# Varying an antibody Fv against a Micromonospora acyl carrier protein

The target is an acyl carrier protein from Micromonospora. Its site is mostly helical, with an adjoining loop, and mixes exposed hydrophobic side chains with serines and aspartates.

Target sequence: MTDNTRWPPGFEALLRRYLTIDEGAELTPEMALAEHGLDSMATVSLLLDLESEYAVTIPDDRLMDFVTTDVGGLWKMLADAGATPSVARDGGGMSR

Starting Fv: VH: QVQLQESGPGLVKPSETLSLTCTVSGYSITSGLGWNWIRQPFGKGLEWMGYISFNGRTYFNPSLKNRVTISRDTSKNQFSLKLSSVTAADTAVYYCARAEPFAILDYWGQGTTVTVSS VL: DIQMTQSPSSLSASVGDRVTITCRASQDGSTLINWYQQKPGKAPKLLIYYNSNLESGVPSRFSGSGSGTDYTFTISSLQPEDIATYFCQQAGYGFITFGGGTKLEIK

The predicted pose of the binder on its target:
Amino acid sequence: MTDNTRWPPGFEALLRRYLTIDEGAELTPEMALAEHGLDSMATVSLLLDLESEYAVTIPDDRLMDFVTTDVGGLWKMLADAGATPSVARDGGGMSR
Amino acid sequence: QVQLQESGPGLVKPSETLSLTCTVSGYSITSGLGWNWIRQPFGKGLEWMGYISFNGRTYFNPSLKNRVTISRDTSKNQFSLKLSSVTAADTAVYYCARAEPFAILDYWGQGTTVTVSS
Amino acid sequence: DIQMTQSPSSLSASVGDRVTITCRASQDGSTLINWYQQKPGKAPKLLIYYNSNLESGVPSRFSGSGSGTDYTFTISSLQPEDIATYFCQQAGYGFITFGGGTKLEIK
Repeated sequence: MTDNTRWPPGFEALLRRYLTIDEGAELTPEMALAEHGLDSMATVSLLLDLESEYAVTIPDDRLMDFVTTDVGGLWKMLADAGATPSVARDGGGMSR
Repeated sequence: QVQLQESGPGLVKPSETLSLTCTVSGYSITSGLGWNWIRQPFGKGLEWMGYISFNGRTYFNPSLKNRVTISRDTSKNQFSLKLSSVTAADTAVYYCARAEPFAILDYWGQGTTVTVSS
Repeated sequence: DIQMTQSPSSLSASVGDRVTITCRASQDGSTLINWYQQKPGKAPKLLIYYNSNLESGVPSRFSGSGSGTDYTFTISSLQPEDIATYFCQQAGYGFITFGGGTKLEIK
């Protein structure tokens, strides 16, 4: 168990916009992004949304890892770049 | 050994619909990645027209004002472009291309010239 | 709504010269520039991806760098076979944008 597998709810909501995951299915750290519908254009959008949401920049040399990783690895990559569970964009109006 | 090849009429009359097909070999268009149309007027730059993903999702250049349709025939491993209401400004070389993640265009067809003329 | 301003639009240089081509994005926040070479009558060919990564089989005299809104493509020692038009390319939310191109000629 590590803190990098305990992502904030906003991270999961953001991923579900780009991935194909059965309604009601749990998002697990071991789910590979590529196996869950992440297409080439969605990859750009997902990266841009994550960098904006967590105010981080993924290093250029880690972008292939971004493509090939799983959900847990993706959160770890963001955390290594400075993202924290408590530093997410305010979604107060959307979380009612 | 991935290869892309454009086909279609080289001459289209104004106001008609331009229709092109890209045949892909060496990679299944439903296995992954994205499948693009790009055009280049003679002596000018490249203009991205749109994309269809391996799962059928489409993305279009907003500047083409909904004139673009991209579709696929997965049984023939082909994807196609339709551009409606063409004018002389649509005369160009048309390319199909494969997009890797982050929109890297790694394989391109040879291009096909389409002339819009009476 | 990212626009790519590529400069210069044309360039003439001698064999052995260092050549620099720039692209400027209209907005900060994208780090993903790809660079293409297009020889006369041919389709574009990918040279550099993710700002600075050299595509397999591309000579090491080609390089890319940059961050934020400003990106450069460099040929360290120009060769005769480098006559081409060069394009930068960026992607945004649901779209792809090319720079206007740089036509490179040998003096």

All structures and binding effects here are computed predictions, not laboratory measurements. Numbering runs sequentially along each chain rather than by an antibody scheme. Binder residues are marked VH or VL, and unmarked residues belong to the target.

At the start, CDR-H2 covers the stretch from G37 to M41, and CDR-H3 reaches a hydrophobic patch around V44, L47, L63 and V67. CDR-L1 and CDR-L2 flank that patch, while CDR-L3 follows the helix from M41 to D49. Each variant is built on, and compared with, the best design so far, called the parent.

## 1. VH F102P and VL Y50R

With VH F102P and VL Y50R, the Fv is expected to be a much weaker binder. In the parent, VH F102 of CDR-H3 nestles among T43, V44, L47, L63, F66 and V67 and shares a backbone hydrogen bond with S40. VL Y50 of CDR-L2 rests on L63 and M64.

The variant cannot be placed reliably on the target. Proline lacks a backbone NH and arginine brings charge to a greasy surface, so either could be responsible.

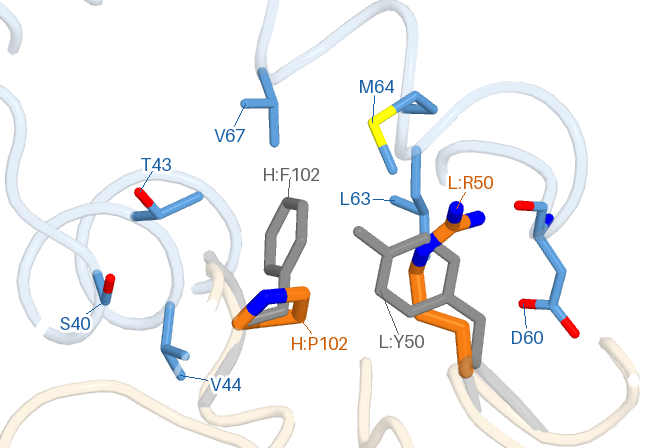
VH F102P and VL Y50R overlaid on the parent's pose near S40, V44, L63 and M64, with old side chains gray, new ones orange and target residues blue. Dashes in these pictures mark polar contacts in a single prediction; the description keeps to bonds found in a majority of the models.

## 2. VL G92L

VL G92L is expected to give a weaker binder. This CDR-L3 glycine only grazes M41, V44, S45 and L48, and with leucine the binding geometry becomes uncertain. There may be too little room for a side chain, or the loop may need glycine's backbone freedom.

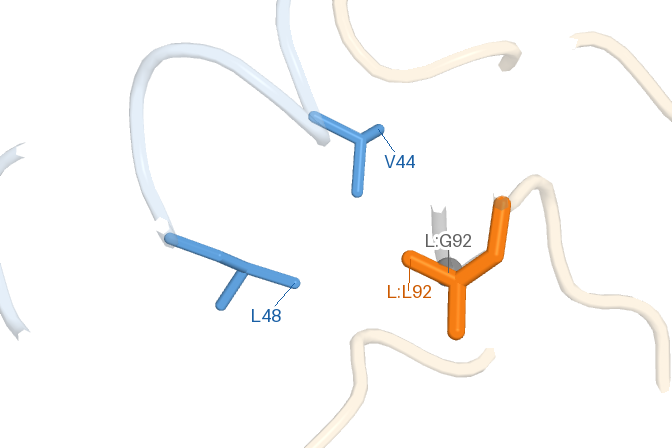
VL G92L beside target V44 and L48.

## 3. VL Y93R and VL F95G

Combining VL Y93R and VL F95G leaves predicted binding about the same, so the parent stays. In CDR-L3, VL Y93 lies along S45, L48 and D49 and hydrogen bonds to D49. Arginine still leans on L48, bonds to its backbone and forms a salt bridge with D49, plausibly an even trade. VL position 95 hardly reaches M41 with or without its ring.

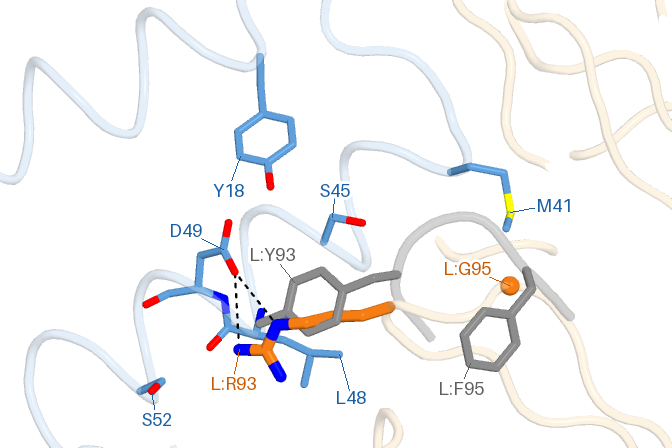
VL Y93R and VL F95G with target M41, S45, L48 and D49.

## 4. VL G92P

A much weaker binder is expected from VL G92P. Glycine sits lightly against the helix near V44 and L48, whereas proline yields no trustworthy complex. Proline both adds bulk and restricts the backbone, which fits either explanation offered for leucine.

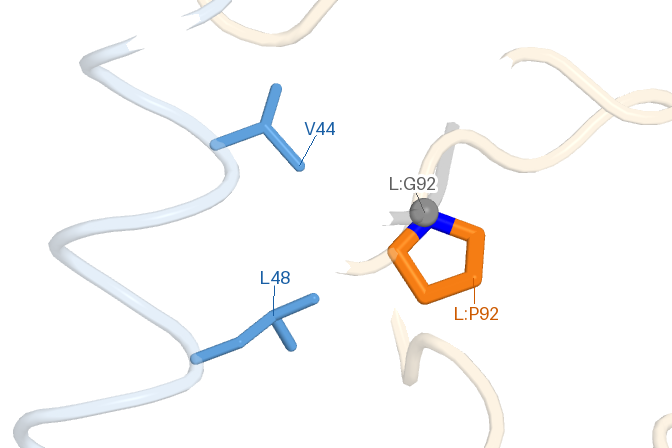
VL G92P beside target V44 and L48.

## 5. VH L33D

VH L33D is expected to bind about as well as the parent and is not kept. Leucine and aspartate both merely brush S40 from CDR-H1, which may be why such different side chains are tolerated. A hydrogen bond appears between VH Y51 and D39 without an overall gain.

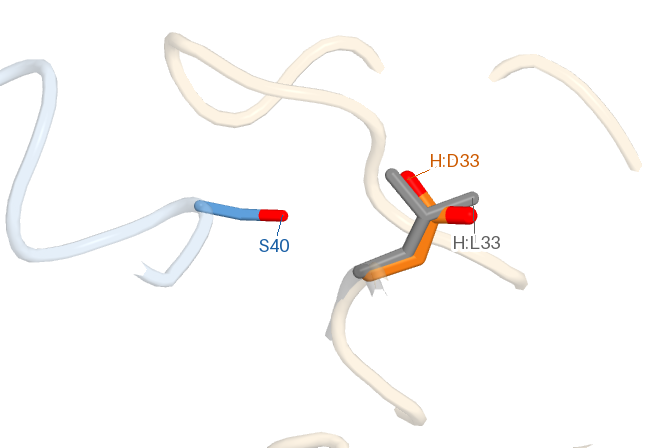
VH L33D near target S40.

## 6. VL G94Y

The VL G94Y variant is expected to be a stronger binder and becomes the parent. The CDR-L3 glycine makes only glancing contact with M41 and S45. Tyrosine settles against A42 and S45, and its backbone hydrogen bonds to S45. The ring probably helps by covering helix surface that glycine leaves open.

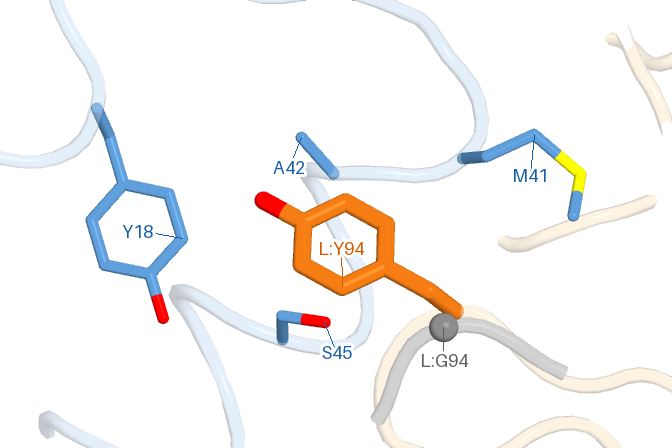
VL G94Y with target Y18, M41, A42 and S45.

## 7. VH G34F and VH Y51R

Together, VH G34F and VH Y51R are expected to make a much weaker binder. In the parent, the backbone of VH G34 in CDR-H1 hydrogen bonds to S40, and VH Y51 in CDR-H2 presses against M41. The variant has no dependable placement. Crowding near S40 and loss of the ring on M41 are both plausible causes.

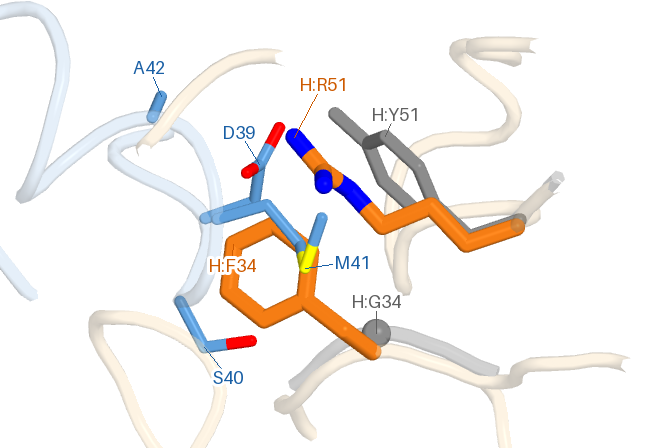
VH G34F and VH Y51R overlaid on the parent's pose near target D39, S40 and M41.

## 8. VH G34L

VH G34L alone is also expected to be a much weaker binder. Glycine brings its backbone within bonding distance of S40, and with leucine no convincing complex emerges. A bulky side chain probably blocks that close approach, which would fit the phenylalanine variant too.

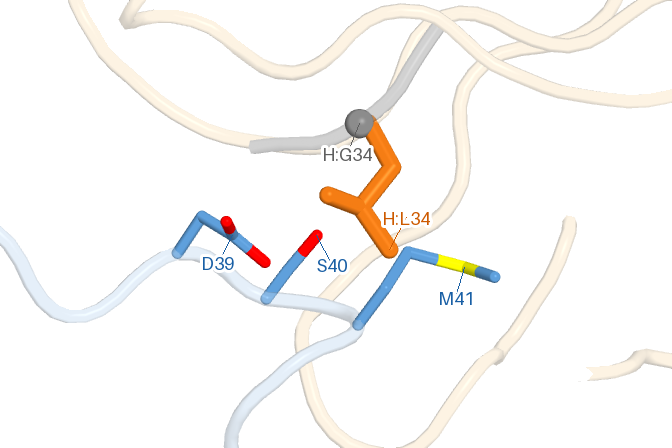
VH G34L overlaid on the parent's pose near target D39, S40 and M41.

## 9. VH L33I and VH S53H

Pairing VH L33I with VH S53H is expected to weaken binding greatly. In the parent, VH L33 skims S40 and VH S53 of CDR-H2 sits against D39; the variant's contacts are too uncertain to read. Because VH position 33 tolerates aspartate in variant 5, the larger histidine is the likelier culprit, though it is not tested alone.

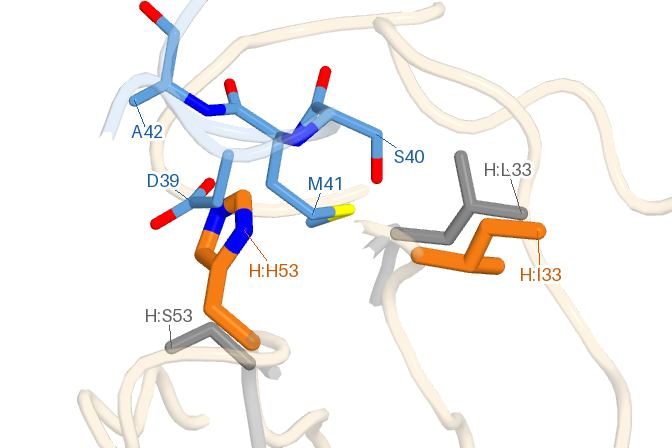
VH L33I and VH S53H overlaid on the parent's pose near target D39 and S40.

## 10. VH F102L and VL Y50F

With VH F102L and VL Y50F, a stronger binder is expected, and both changes carry forward. VH L102 meets the same hydrophobic patch as phenylalanine and keeps the backbone hydrogen bonds to S40 and T43. VL F50 touches L63 and M64, where this parent's tyrosine reaches only L63.

Leucine may fit the patch more comfortably, and losing the hydroxyl may suit the nonpolar surface at M64. The two contributions cannot be separated.

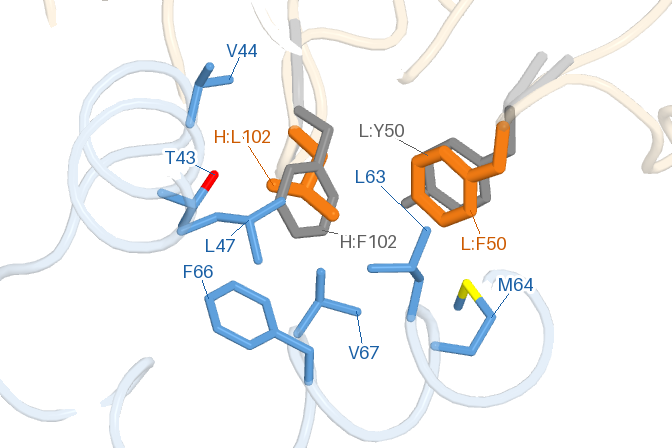
VH F102L and VL Y50F among target V44, L47, L63, M64, F66 and V67.

## 11. VH P101L

VH P101L makes no appreciable difference to expected binding, and the parent stays. This CDR-H3 proline touches V67. Leucine reaches T43 as well, and VH W48 gains contact with M41, but the extra contact does not translate into a benefit.

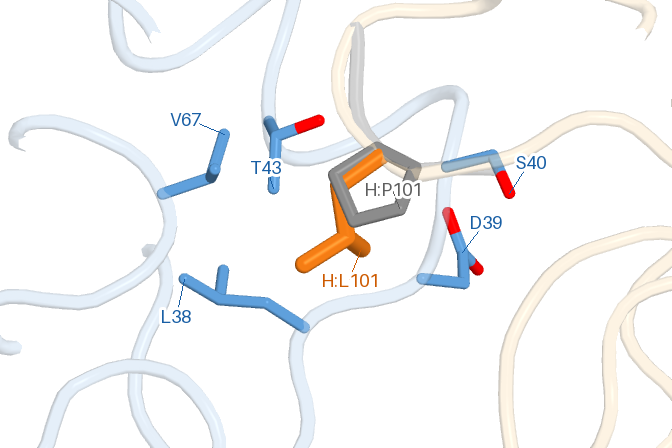
VH P101L near target S40, T43 and V67.

## 12. VH P101L and VL Y93N

The combination of VH P101L and VL Y93N is expected to be a weaker binder. Leucine again spans T43 and V67, and VL N51 gains contact with D60. Asparagine hydrogen bonds to S45 but gives up tyrosine's hold on L48 and D49. Since VH P101L alone is neutral, the loss points to VL Y93N, probably because it lacks the reach of tyrosine or arginine.

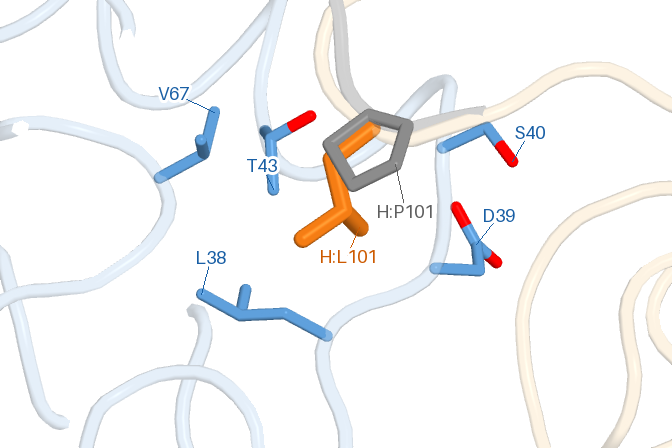
The VH P101L change of this variant near target T43 and V67.

## 13. VL F50K and VL Y93D

Introducing VL F50K and VL Y93D is expected to produce a much weaker binder. The Fv shifts on the target. Lysine leaves L63 and M64 for a salt bridge with E51, while aspartate leaves L48 and D49 to touch A42 and hydrogen bond with V44 and S45. VH F54 also loses G37 and D39.

Lysine seems a poor match for the hydrophobic surface, and aspartate may be repelled by D49. The new polar contacts apparently do not compensate.

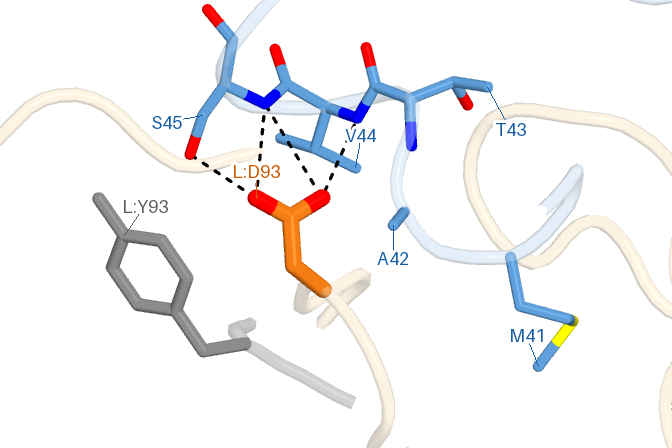
VL Y93D near target A42, V44 and S45, with the parent overlaid on the new pose.

## 14. VH E100Q and VH P101S

VH E100Q with VH P101S is expected to be a much weaker binder. The contacts do not explain it: VH position 100 still only grazes S40, and serine touches V67 as proline does. Losing the charge or proline's rigidity might unsettle CDR-H3, although leucine replaces that proline without cost.

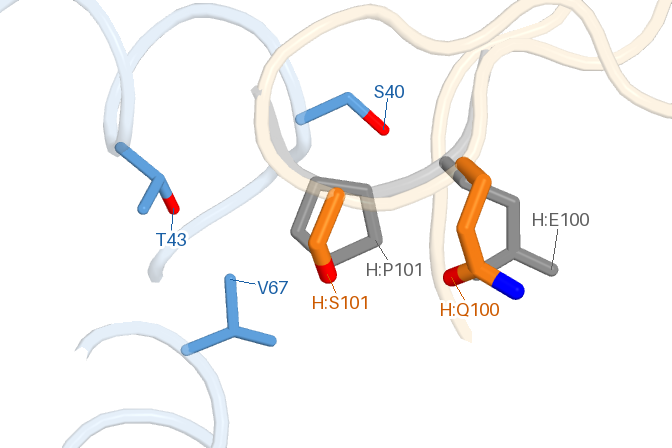
VH E100Q and VH P101S with target S40, T43 and V67.

## 15. VH P101L and VH I104F

The variant carrying VH P101L and VH I104F is expected to be a stronger binder and becomes the parent. Leucine adds T43 to the V67 contact as before. VH position 104 has no lasting contact with the target as either residue, but VL Y49 now meets M64 and VL N51 rests against D60.

Comparison with variant 11 shows that VH I104F makes the difference, at least alongside leucine. It may act indirectly, by supporting CDR-H3 or adjusting how VH and VL sit together.

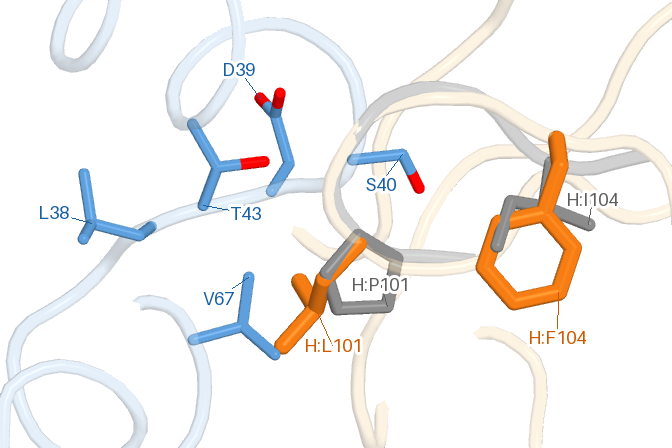
VH P101L and VH I104F with target S40, T43 and V67.

## 16. VH Y59D

Expected binding is essentially unchanged by VH Y59D, which is not kept. Although VH Y59 of CDR-H2 contacts D39 and M41 in the starting design, it has no persistent contact in this parent, and neither does aspartate. VH Y51 loses its hydrogen bonds to the S40 and M41 backbone, and VL Y49 loses M64, with no evident penalty.

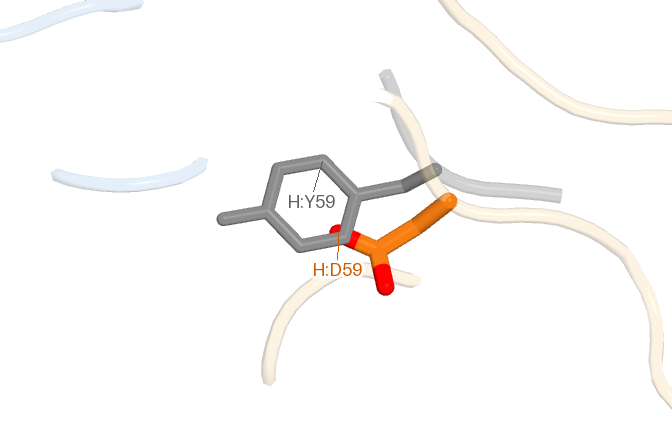
VH Y59D, with no target residue close enough to be drawn.

## The resulting design

Variant 15 is the best overall and is expected to be a much stronger binder than the start, with a confidently predicted interface. It carries VH P101L, VH F102L, VH I104F, VL Y50F and VL G94Y.

Final Fv: VH: QVQLQESGPGLVKPSETLSLTCTVSGYSITSGLGWNWIRQPFGKGLEWMGYISFNGRTYFNPSLKNRVTISRDTSKNQFSLKLSSVTAADTAVYYCARAELLAFLDYWGQGTTVTVSS VL: DIQMTQSPSSLSASVGDRVTITCRASQDGSTLINWYQQKPGKAPKLLIYFNSNLESGVPSRFSGSGSGTDYTFTISSLQPEDIATYFCQQAGYYFITFGGGTKLEIK

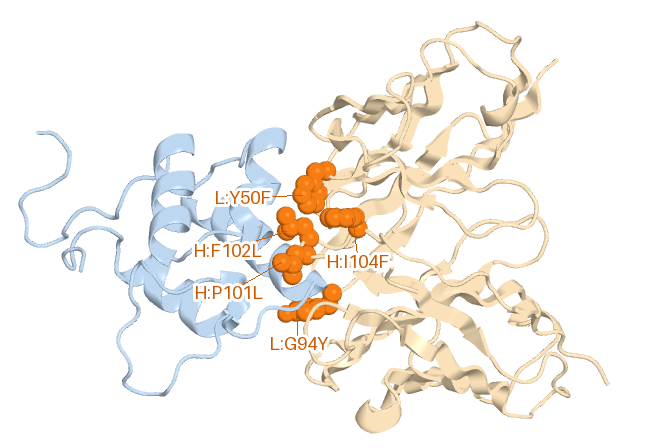
The final complex, with the target pale blue, the binder pale orange and side chains that differ from the start as orange spheres.

## What this target wants from a binder

The predictions favor nonpolar side chains over the patch formed by V44, L47, L63, M64, F66 and V67. VH L102 sits at its center, flanked by VH L101, VL L32 and VL F50, and VH F104 appears to help from outside the interface.

Around D39, S40 and M41, they favor a close fit: glycine at VH 34, backbone hydrogen bonds to S40, and probably a small residue at VH 53 between the aromatic VH Y51 and VH F54. Along the helix, they favor glycine at VL 92, tyrosine at VL 94 against S45, and a long side chain at VL 93 that covers L48 and bonds to D49.

They argue against bulk at VH 34 or VL 92 and short polar residues at VL 93. Positive charge at VL 50, proline at VH 102, and VH E100Q with VH P101S also look best avoided, though that evidence comes only from paired changes.